The target is an actinomycete protein containing an IS110-like transposase N-terminal domain, and the sequence used may cover just one domain. The binding site is a mostly helical surface that mixes hydrophobic and charged side chains.

Target sequence: MFYVGIDVHRKRSQVAVIDQDGQVLANRNVPNGVEPILKVIGGLPPGTPAASGAAYGTSWLVELLEDYGFAPHLVHPSRCKVIASARLKNDKAGAAILGQLLRADLLPEA

The starting design, an 83-residue helical minibinder: NILYDMVEELYAKYEGESSEYAKIFDSFFSKVEKLEEMGLDGDELENKFIFILVNFLADMAVAARKLGNSELLKDIRIILQNI

The two are predicted to dock like this:
């Protein structure tokens, strides 16, 4: 069982893949787009959950995730202080935290 | 550190209920000890501690669901809200 955390920025996204034991298997910064993101997550099983913070318009990401068999979870930053905070100050931590909270079912309800 | 104190309170309540909890607590305390040995301060120390804490809360939440411990889940959510 895998869990995906995606922190979307204006031109690029940070993509983290976490296994059921909480190990970070990948954590990559990639250009926004179907192909770059699928290079990181495209081999994962159908139904794999993927969480994203909604910092910008992310309808393209939700469509991509649904089209390729993932289960999207959109998290508004105002509902999760640890995601919204700049206190971690790096993208790798933000994507990994999204994935960990998803794995633990600790993300706030939409 | 109030967040560390909250984890110690969680330890007092739950560590003895399952060896699965005990292992997760041991991992957390070991990681915090190693972090303190690095001699970091300020924002860098806080950021690394928060990352360790979130990973710990996730592991505890998975264990709590597996073992049906709804009270532990409530306590975990309270700690998460204080980050």
């Amino acid at each position: 069982m895998f869990y995906v955390g995606i922190d979307v920025h204006r031109k690029r996204s940070q993509v983290a893949v976490i296994d059921q034991d909480g190990q970070v298997l990948a954590n990559r910064n990639v250009p926004n787009g179907v192909e770059p993101i699928l290079k990181v997550i495209g081999g994962l099983p159908p139904g794999t959950p993927a969480a994203s913070g909604a910092a910008y318009g992310t309808s393209w990401l939700v469509e991509l995730l649904e089209d390729y068999g993932f289960a999207p979870h959109l998290v508004h930053p105002s509902r999760c202080k640890v995601i919204a905070s700049a206190r971690l100050k790096n993208d790798k931590a933000g994507a990994a935290i999204l994935g960990q909270l998803l794995r633990a079912d600790l993300l706030p309800e939409a | 550190n109030i967040l560390y104190d909250m984890v110690e309170e969680l330890y007092a309540k739950y560590e003895g209920e399952s060896s699965e909890y005990a292992k997760i607590f041991d991992s957390f305390f070991s990681k915090v000890e190693k972090l303190e040995e690095m001699g970091l301060d300020g924002d860098e120390l806080e950021n690394k501690f928060i990352f360790i804490l979130v990973n710990f809360l996730a592991d505890m939440a998975v264990a709590a669901r597996k073992l049906g411990n709804s009270e532990l889940l409530k306590d975990i959510r309270i700690i998460l809200q204080n980050i």

All structures and outcomes here were computed, not measured, and real binding may differ.

## Candidate 1: Two smaller side chains

The binder's Asn47, which grazed target Lys89, became Ala, and Ile76, against target Leu106, became Val. With both in place, the binder was predicted to outbind the starting design, and it became the current lead.

Ala47 settled against target Lys89, while Val76 kept target Leu106 and binder Leu80 joined it there. The smaller side chains may have allowed a closer fit.

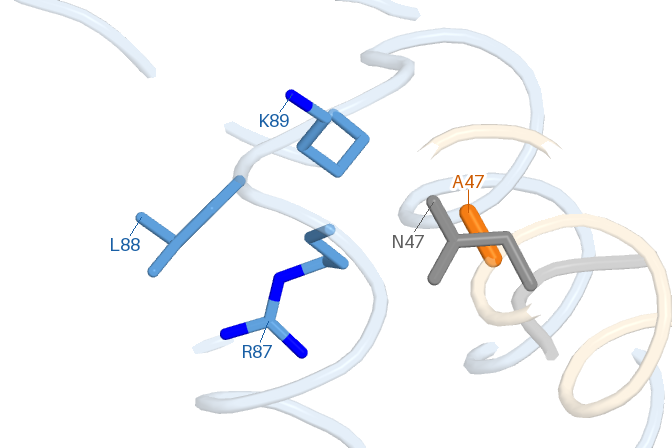
Asn47 to Ala near target Leu88 and Lys89, with the old side chain gray, the new one orange and target residues blue. Each close-up shows one of several predicted models, with close polar atoms joined by dashes; the text counts only contacts that most of the models share.

## Candidate 2: Aromatics on helix 3

Phe51 to Trp and Val54 to Phe enlarged residues that together covered target Ala93, Ala96, Ile97 and Leu101. Relative to the current lead, they greatly weakened the modelled association.

Phe54 additionally reached target Val82 and Gln100, but Trp51 lost target Ala93 and binder Ala58 left target Gln100. The bulk probably disturbed how the helix sat.

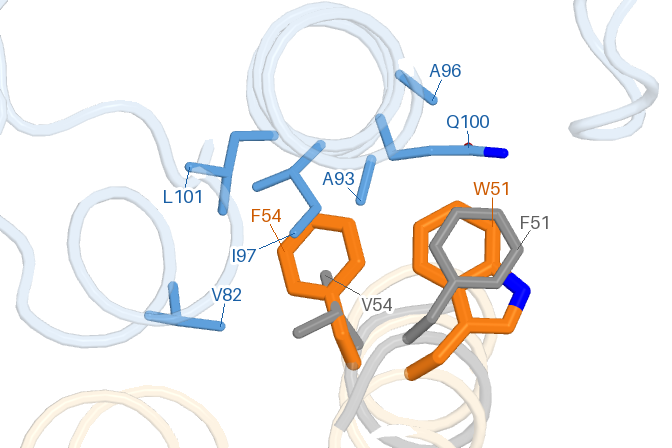
Val54 to Phe and Phe51 to Trp around target Ala93, Ile97 and Leu101.

## Candidate 3: Polarity, bulk and charge

Val54 to Gln and Leu80 to Gln changed two neighbours of target Leu101. Ala58 to Tyr altered a contact with target Gln100, and Asp59 to Arg a salt bridge with target Arg103. Incorporating them was expected to reduce affinity sharply.

No reliable bound arrangement emerged. Burying polar groups and facing arginine with arginine were plausible costs.

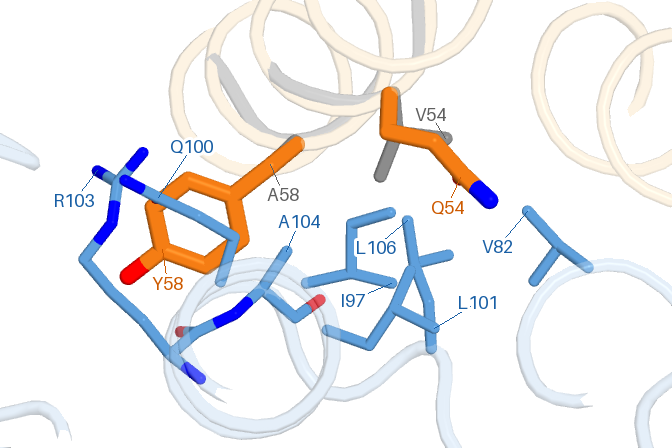
Val54 to Gln and Ala58 to Tyr, overlaid on the lead's pose near target Gln100 and Leu101.

## Candidate 4: Hydrophobic swaps

The mutations were Phe51 to Met, Ala58 to Leu, Arg77 to Phe and Ile83 to Val, at contacts with target Ile97, Gln100, Leu106 and Val82, respectively. As a result, much predicted affinity was lost. The binder's placement was uncertain, leaving no contacts to explain why.

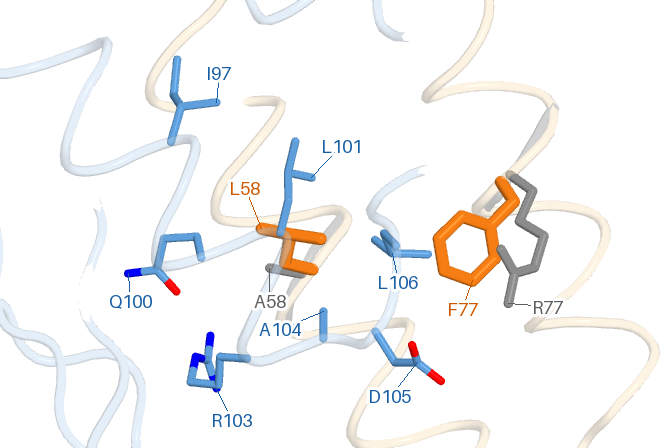
Ala58 to Leu and Arg77 to Phe, overlaid on the lead's pose near target Gln100 and Leu106.

## Candidate 5: Three new rings

Asp43 to Glu and Ile50 to Phe changed residues that brushed target Lys89 and Val82. Ala58 to Phe and Asp59 to Tyr changed the partners of target Gln100 and Arg103. So modified, the binder was predicted to fall far short of the current lead.

It could not be placed confidently, perhaps because of crowding at position 58 and the missing salt bridge.

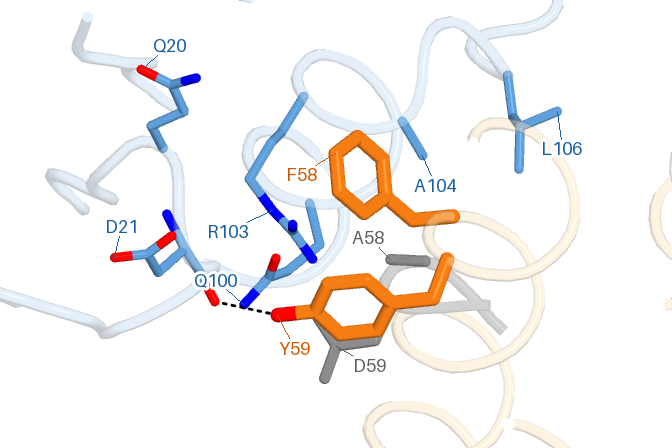
Ala58 to Phe and Asp59 to Tyr near target Gln100 and Arg103.

## Candidate 6: Glutamines and a glycine

Ala47 to Gln, Val54 to Gly, Val62 to Gln and Ile83 to Leu replaced residues resting on target Lys89, Ile97, Ala104 and Val82, respectively. The computed association was far weaker than the current lead's.

The geometry was unresolved, though glycine could have both removed packing and destabilized helix 3.

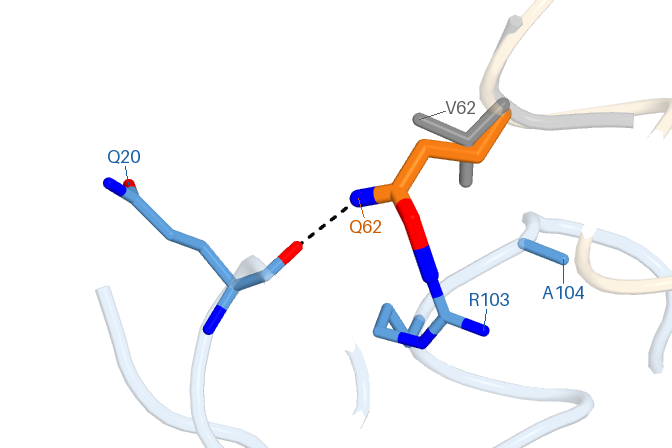
Val62 to Gln beside target Arg103 and Ala104.

## Candidate 7: A more polar face

Asp43, just reaching target Lys89, became Asn. Phe51 to His, Ala58 to Asn and Val62 to Ala changed contacts with target Ile97, Gln100 and Ala104. Together they were expected to cut affinity steeply.

No dependable pose was found; the face may have lost too much hydrophobic surface.

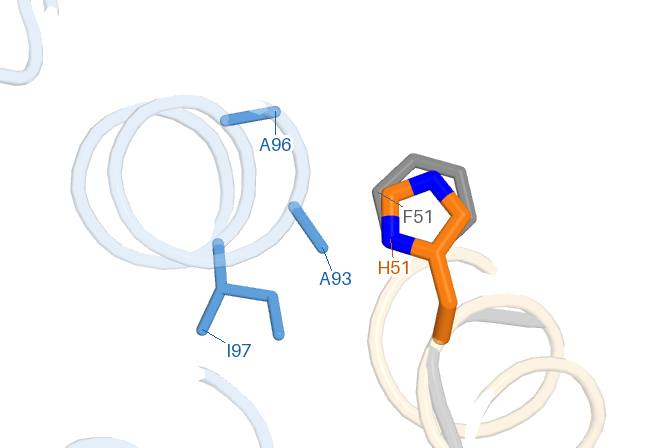
Phe51 to His, overlaid on the lead's pose by target Ala93, Ala96 and Ile97.

## Candidate 8: Positions 58 and 65

Ala58, against target Gln100, became Ser. Arg65, which formed a salt bridge with target Asp105 and hydrogen bonds to the backbone of target Ala104 and Asp105, became Val. Predicted affinity fell heavily as a result.

Ser58 gained a hydrogen bond to the backbone of target Gln100, but binder Asn55 lost its own bond to that residue, and Val65 made no lasting contact. Removing the arginine's network was the likeliest cost.

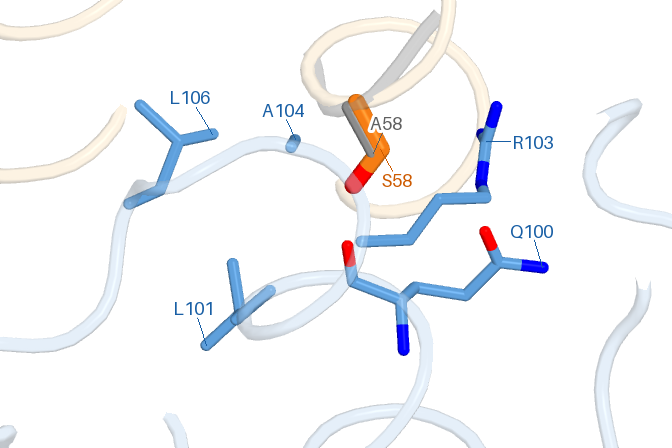
Ala58 to Ser beside target Gln100 and Ala104.

## Candidate 9: Around the rim

Asp43 to Ile, Leu57 to Phe and Leu73 to Tyr changed glancing contacts, the first with target Lys89 and the others with target Leu106. Ile83, against target Val82, became Lys. With these in place, the binder was predicted to trail the current lead badly.

Ile43 met target Lys89, and Tyr73 engaged target Asp105 and Leu106. However, Lys83 only skimmed target Lys81, and binder Phe51 lost target Ala93 and Ile97. New rim contacts apparently could not replace that hydrophobic packing.

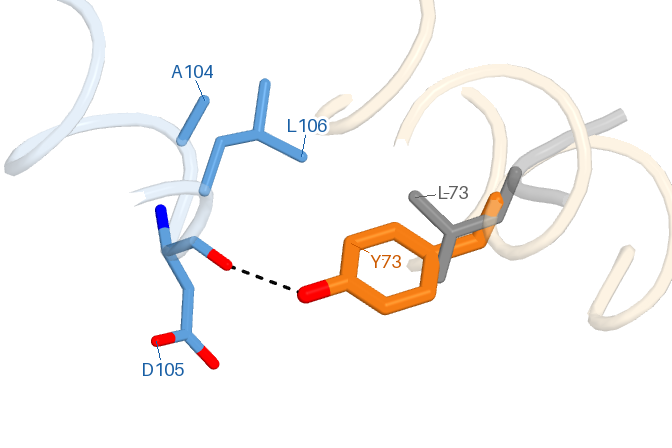
Leu73 to Tyr near target Asp105 and Leu106.

## Candidate 10: Mostly outside the interface

Ile24 to Leu, Ser30 to Asp and Lys74 to Arg changed residues without stable target contacts, while Asp43 to Glu sat at the edge of target Lys89. Relative to the current lead, they weakened the modelled association. Their contacts were unchanged and did not explain the drop.

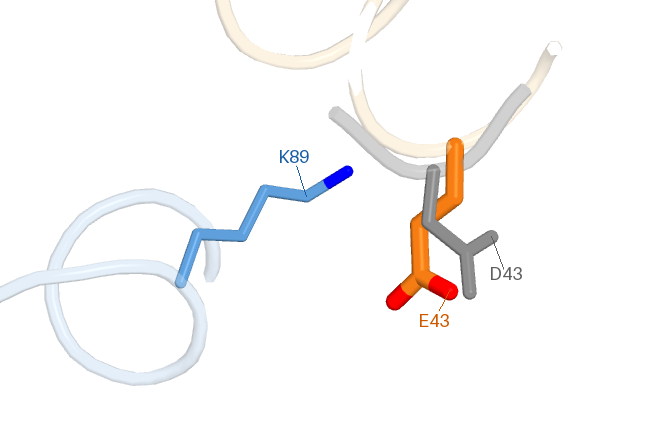
Asp43 to Glu near target Lys89.

## Candidate 11: A tyrosine and a reversion

Ile50, lightly touching target Val82, became Tyr, and Val76, on target Leu106, returned to Ile. Incorporating both was expected to reduce affinity greatly.

Ile76 kept its contact and Tyr50 grazed target Ser85 and Ile97, but binder Phe51 again lost target Ala93 and Ile97. The new ring may have nudged its neighbour away.

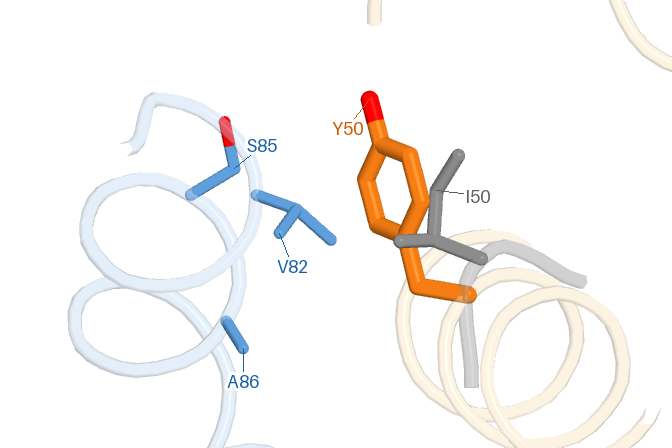
Ile50 to Tyr near target Val82 and Ser85.

## Candidate 12: Facing target Gln100

Asn55 to Leu and Ala58 to Tyr replaced a hydrogen bonding partner and a packing partner of target Gln100. The result was a large loss of predicted affinity.

No convincing complex formed in the model. Leucine cannot supply that hydrogen bond, and tyrosine probably lacked room.

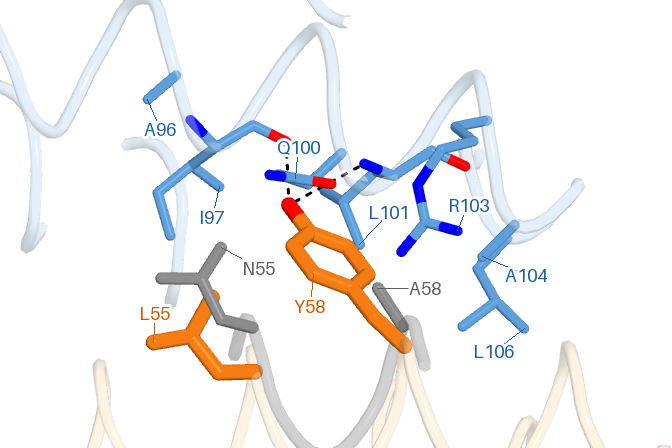
Ala58 to Tyr and Asn55 to Leu around target Gln100.

## Candidate 13: Helices 1 and 3

Val7 to Ala and Tyr14 to His lay outside the interface. Asp43, brushing target Lys89, became Glu, and Phe51, covering target Ala93, Ala96 and Ile97, became Tyr. This binder was predicted to outbind the current lead and replaced it, carrying all four mutations forward.

Tyr51 preserved the old ring's contacts, plausibly through its similar shape, while the other three made no steady ones. The contacts did not reveal what produced the gain.

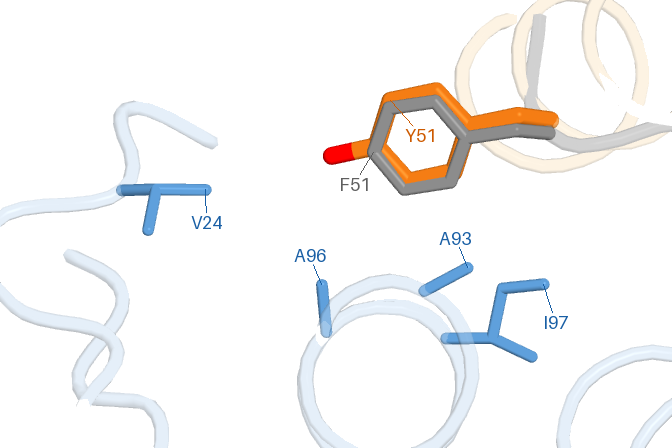
Phe51 to Tyr with target Val24, Ala93, Ala96 and Ile97.

## Candidate 14: Charges and a proline

Asp59 to Leu and Arg65 to Glu changed the salt bridge partners of target Arg103 and Asp105. Ile50 to Ala and Val76 to Pro changed neighbours of target Val82 and Leu106. Compared with the current lead, the computed association weakened drastically.

The binding mode was unclear. Lost charge pairing and a proline within helix 4 were both likely liabilities.

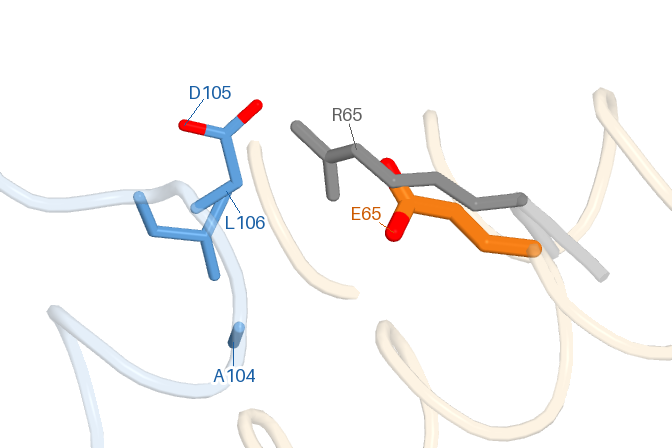
Arg65 to Glu near target Asp105.

## Candidate 15: Helix 2 and a loop

Lys23 to Arg and Asp41 to Ser changed residues with no persistent target contact. Incorporating them was expected to leave affinity about the same, and the current lead stayed. Neither new residue engaged the target, which probably explained the indifference.

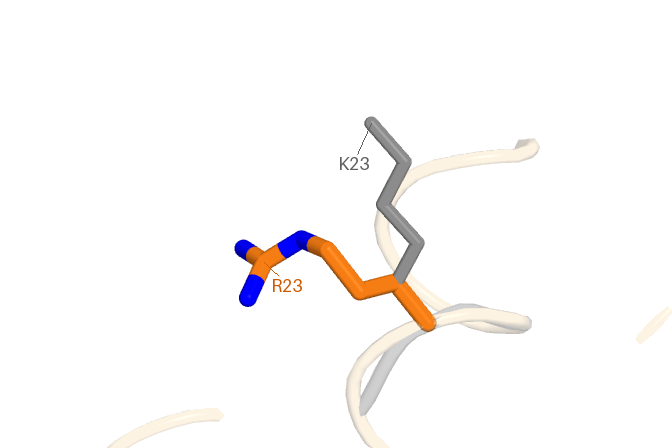
Lys23 to Arg, with no target residue close enough to draw.

## Candidate 16: Helix 3 and the C-terminus

Ala58 to Ser, Asp59 to Arg, Leu80 to Phe and Ile83 to Met altered contacts with target Gln100, Arg103, Leu101 and Val82, respectively. As a result, predicted affinity dropped sharply.

There was no trustworthy pose, but repulsion between binder Arg59 and target Arg103 may have contributed.

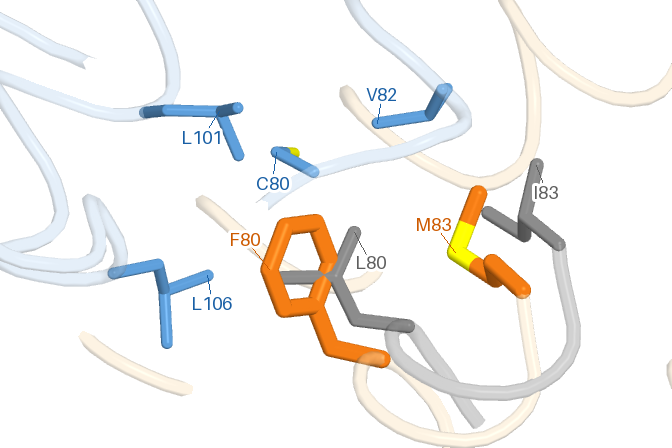
Leu80 to Phe and Ile83 to Met near target Val82, Leu101 and Leu106.

## The resulting design

Candidate 13 was the best overall, with a confidently modelled interface and far better predicted binding than the start. It combined Asn47 to Ala and Ile76 to Val with Val7 to Ala, Tyr14 to His, Asp43 to Glu and Phe51 to Tyr.

Its sequence: NILYDMAEELYAKHEGESSEYAKIFDSFFSKVEKLEEMGLDGEELEAKFIYILVNFLADMAVAARKLGNSELLKDVRIILQNI

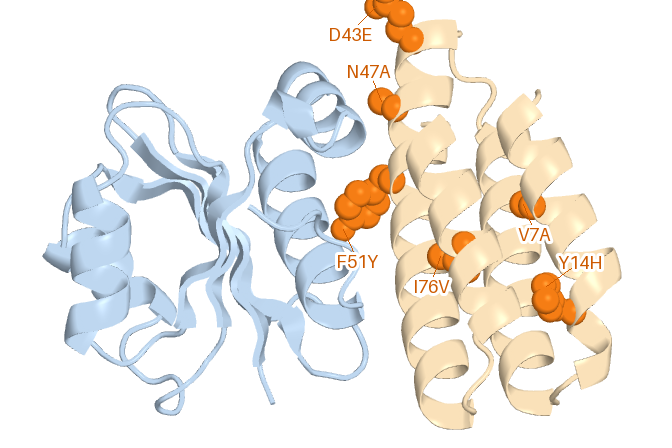
The whole final complex, with the target pale blue, the binder pale orange and side chains that differ from the start as orange spheres.

## What this target wants

Mutations always came in groups, so single-position preferences are inferences. On binder helix 3, the predictions favor Tyr or Phe at 51 over target Ala93, Ala96 and Ile97, with compact hydrophobic residues alongside: Ala47, Val54, Ala58, Ala61 and Val62. Aliphatic side chains at binder positions 76, 80 and 83 cover target Leu106, Leu101 and Val82.

They also favor matched polar partners: binder Asn55 for target Gln100, acidic Glu46 and Asp59 for target Lys89 and Arg103, and Arg65 for target Asp105 and the nearby backbone.

They argue against reversing those charges, making the hydrophobic face polar, or putting glycine or proline in the contacting helices. Every candidate that replaced binder Ala58 was predicted to bind far worse, as were those that gained contacts elsewhere while loosening the packing at position 51.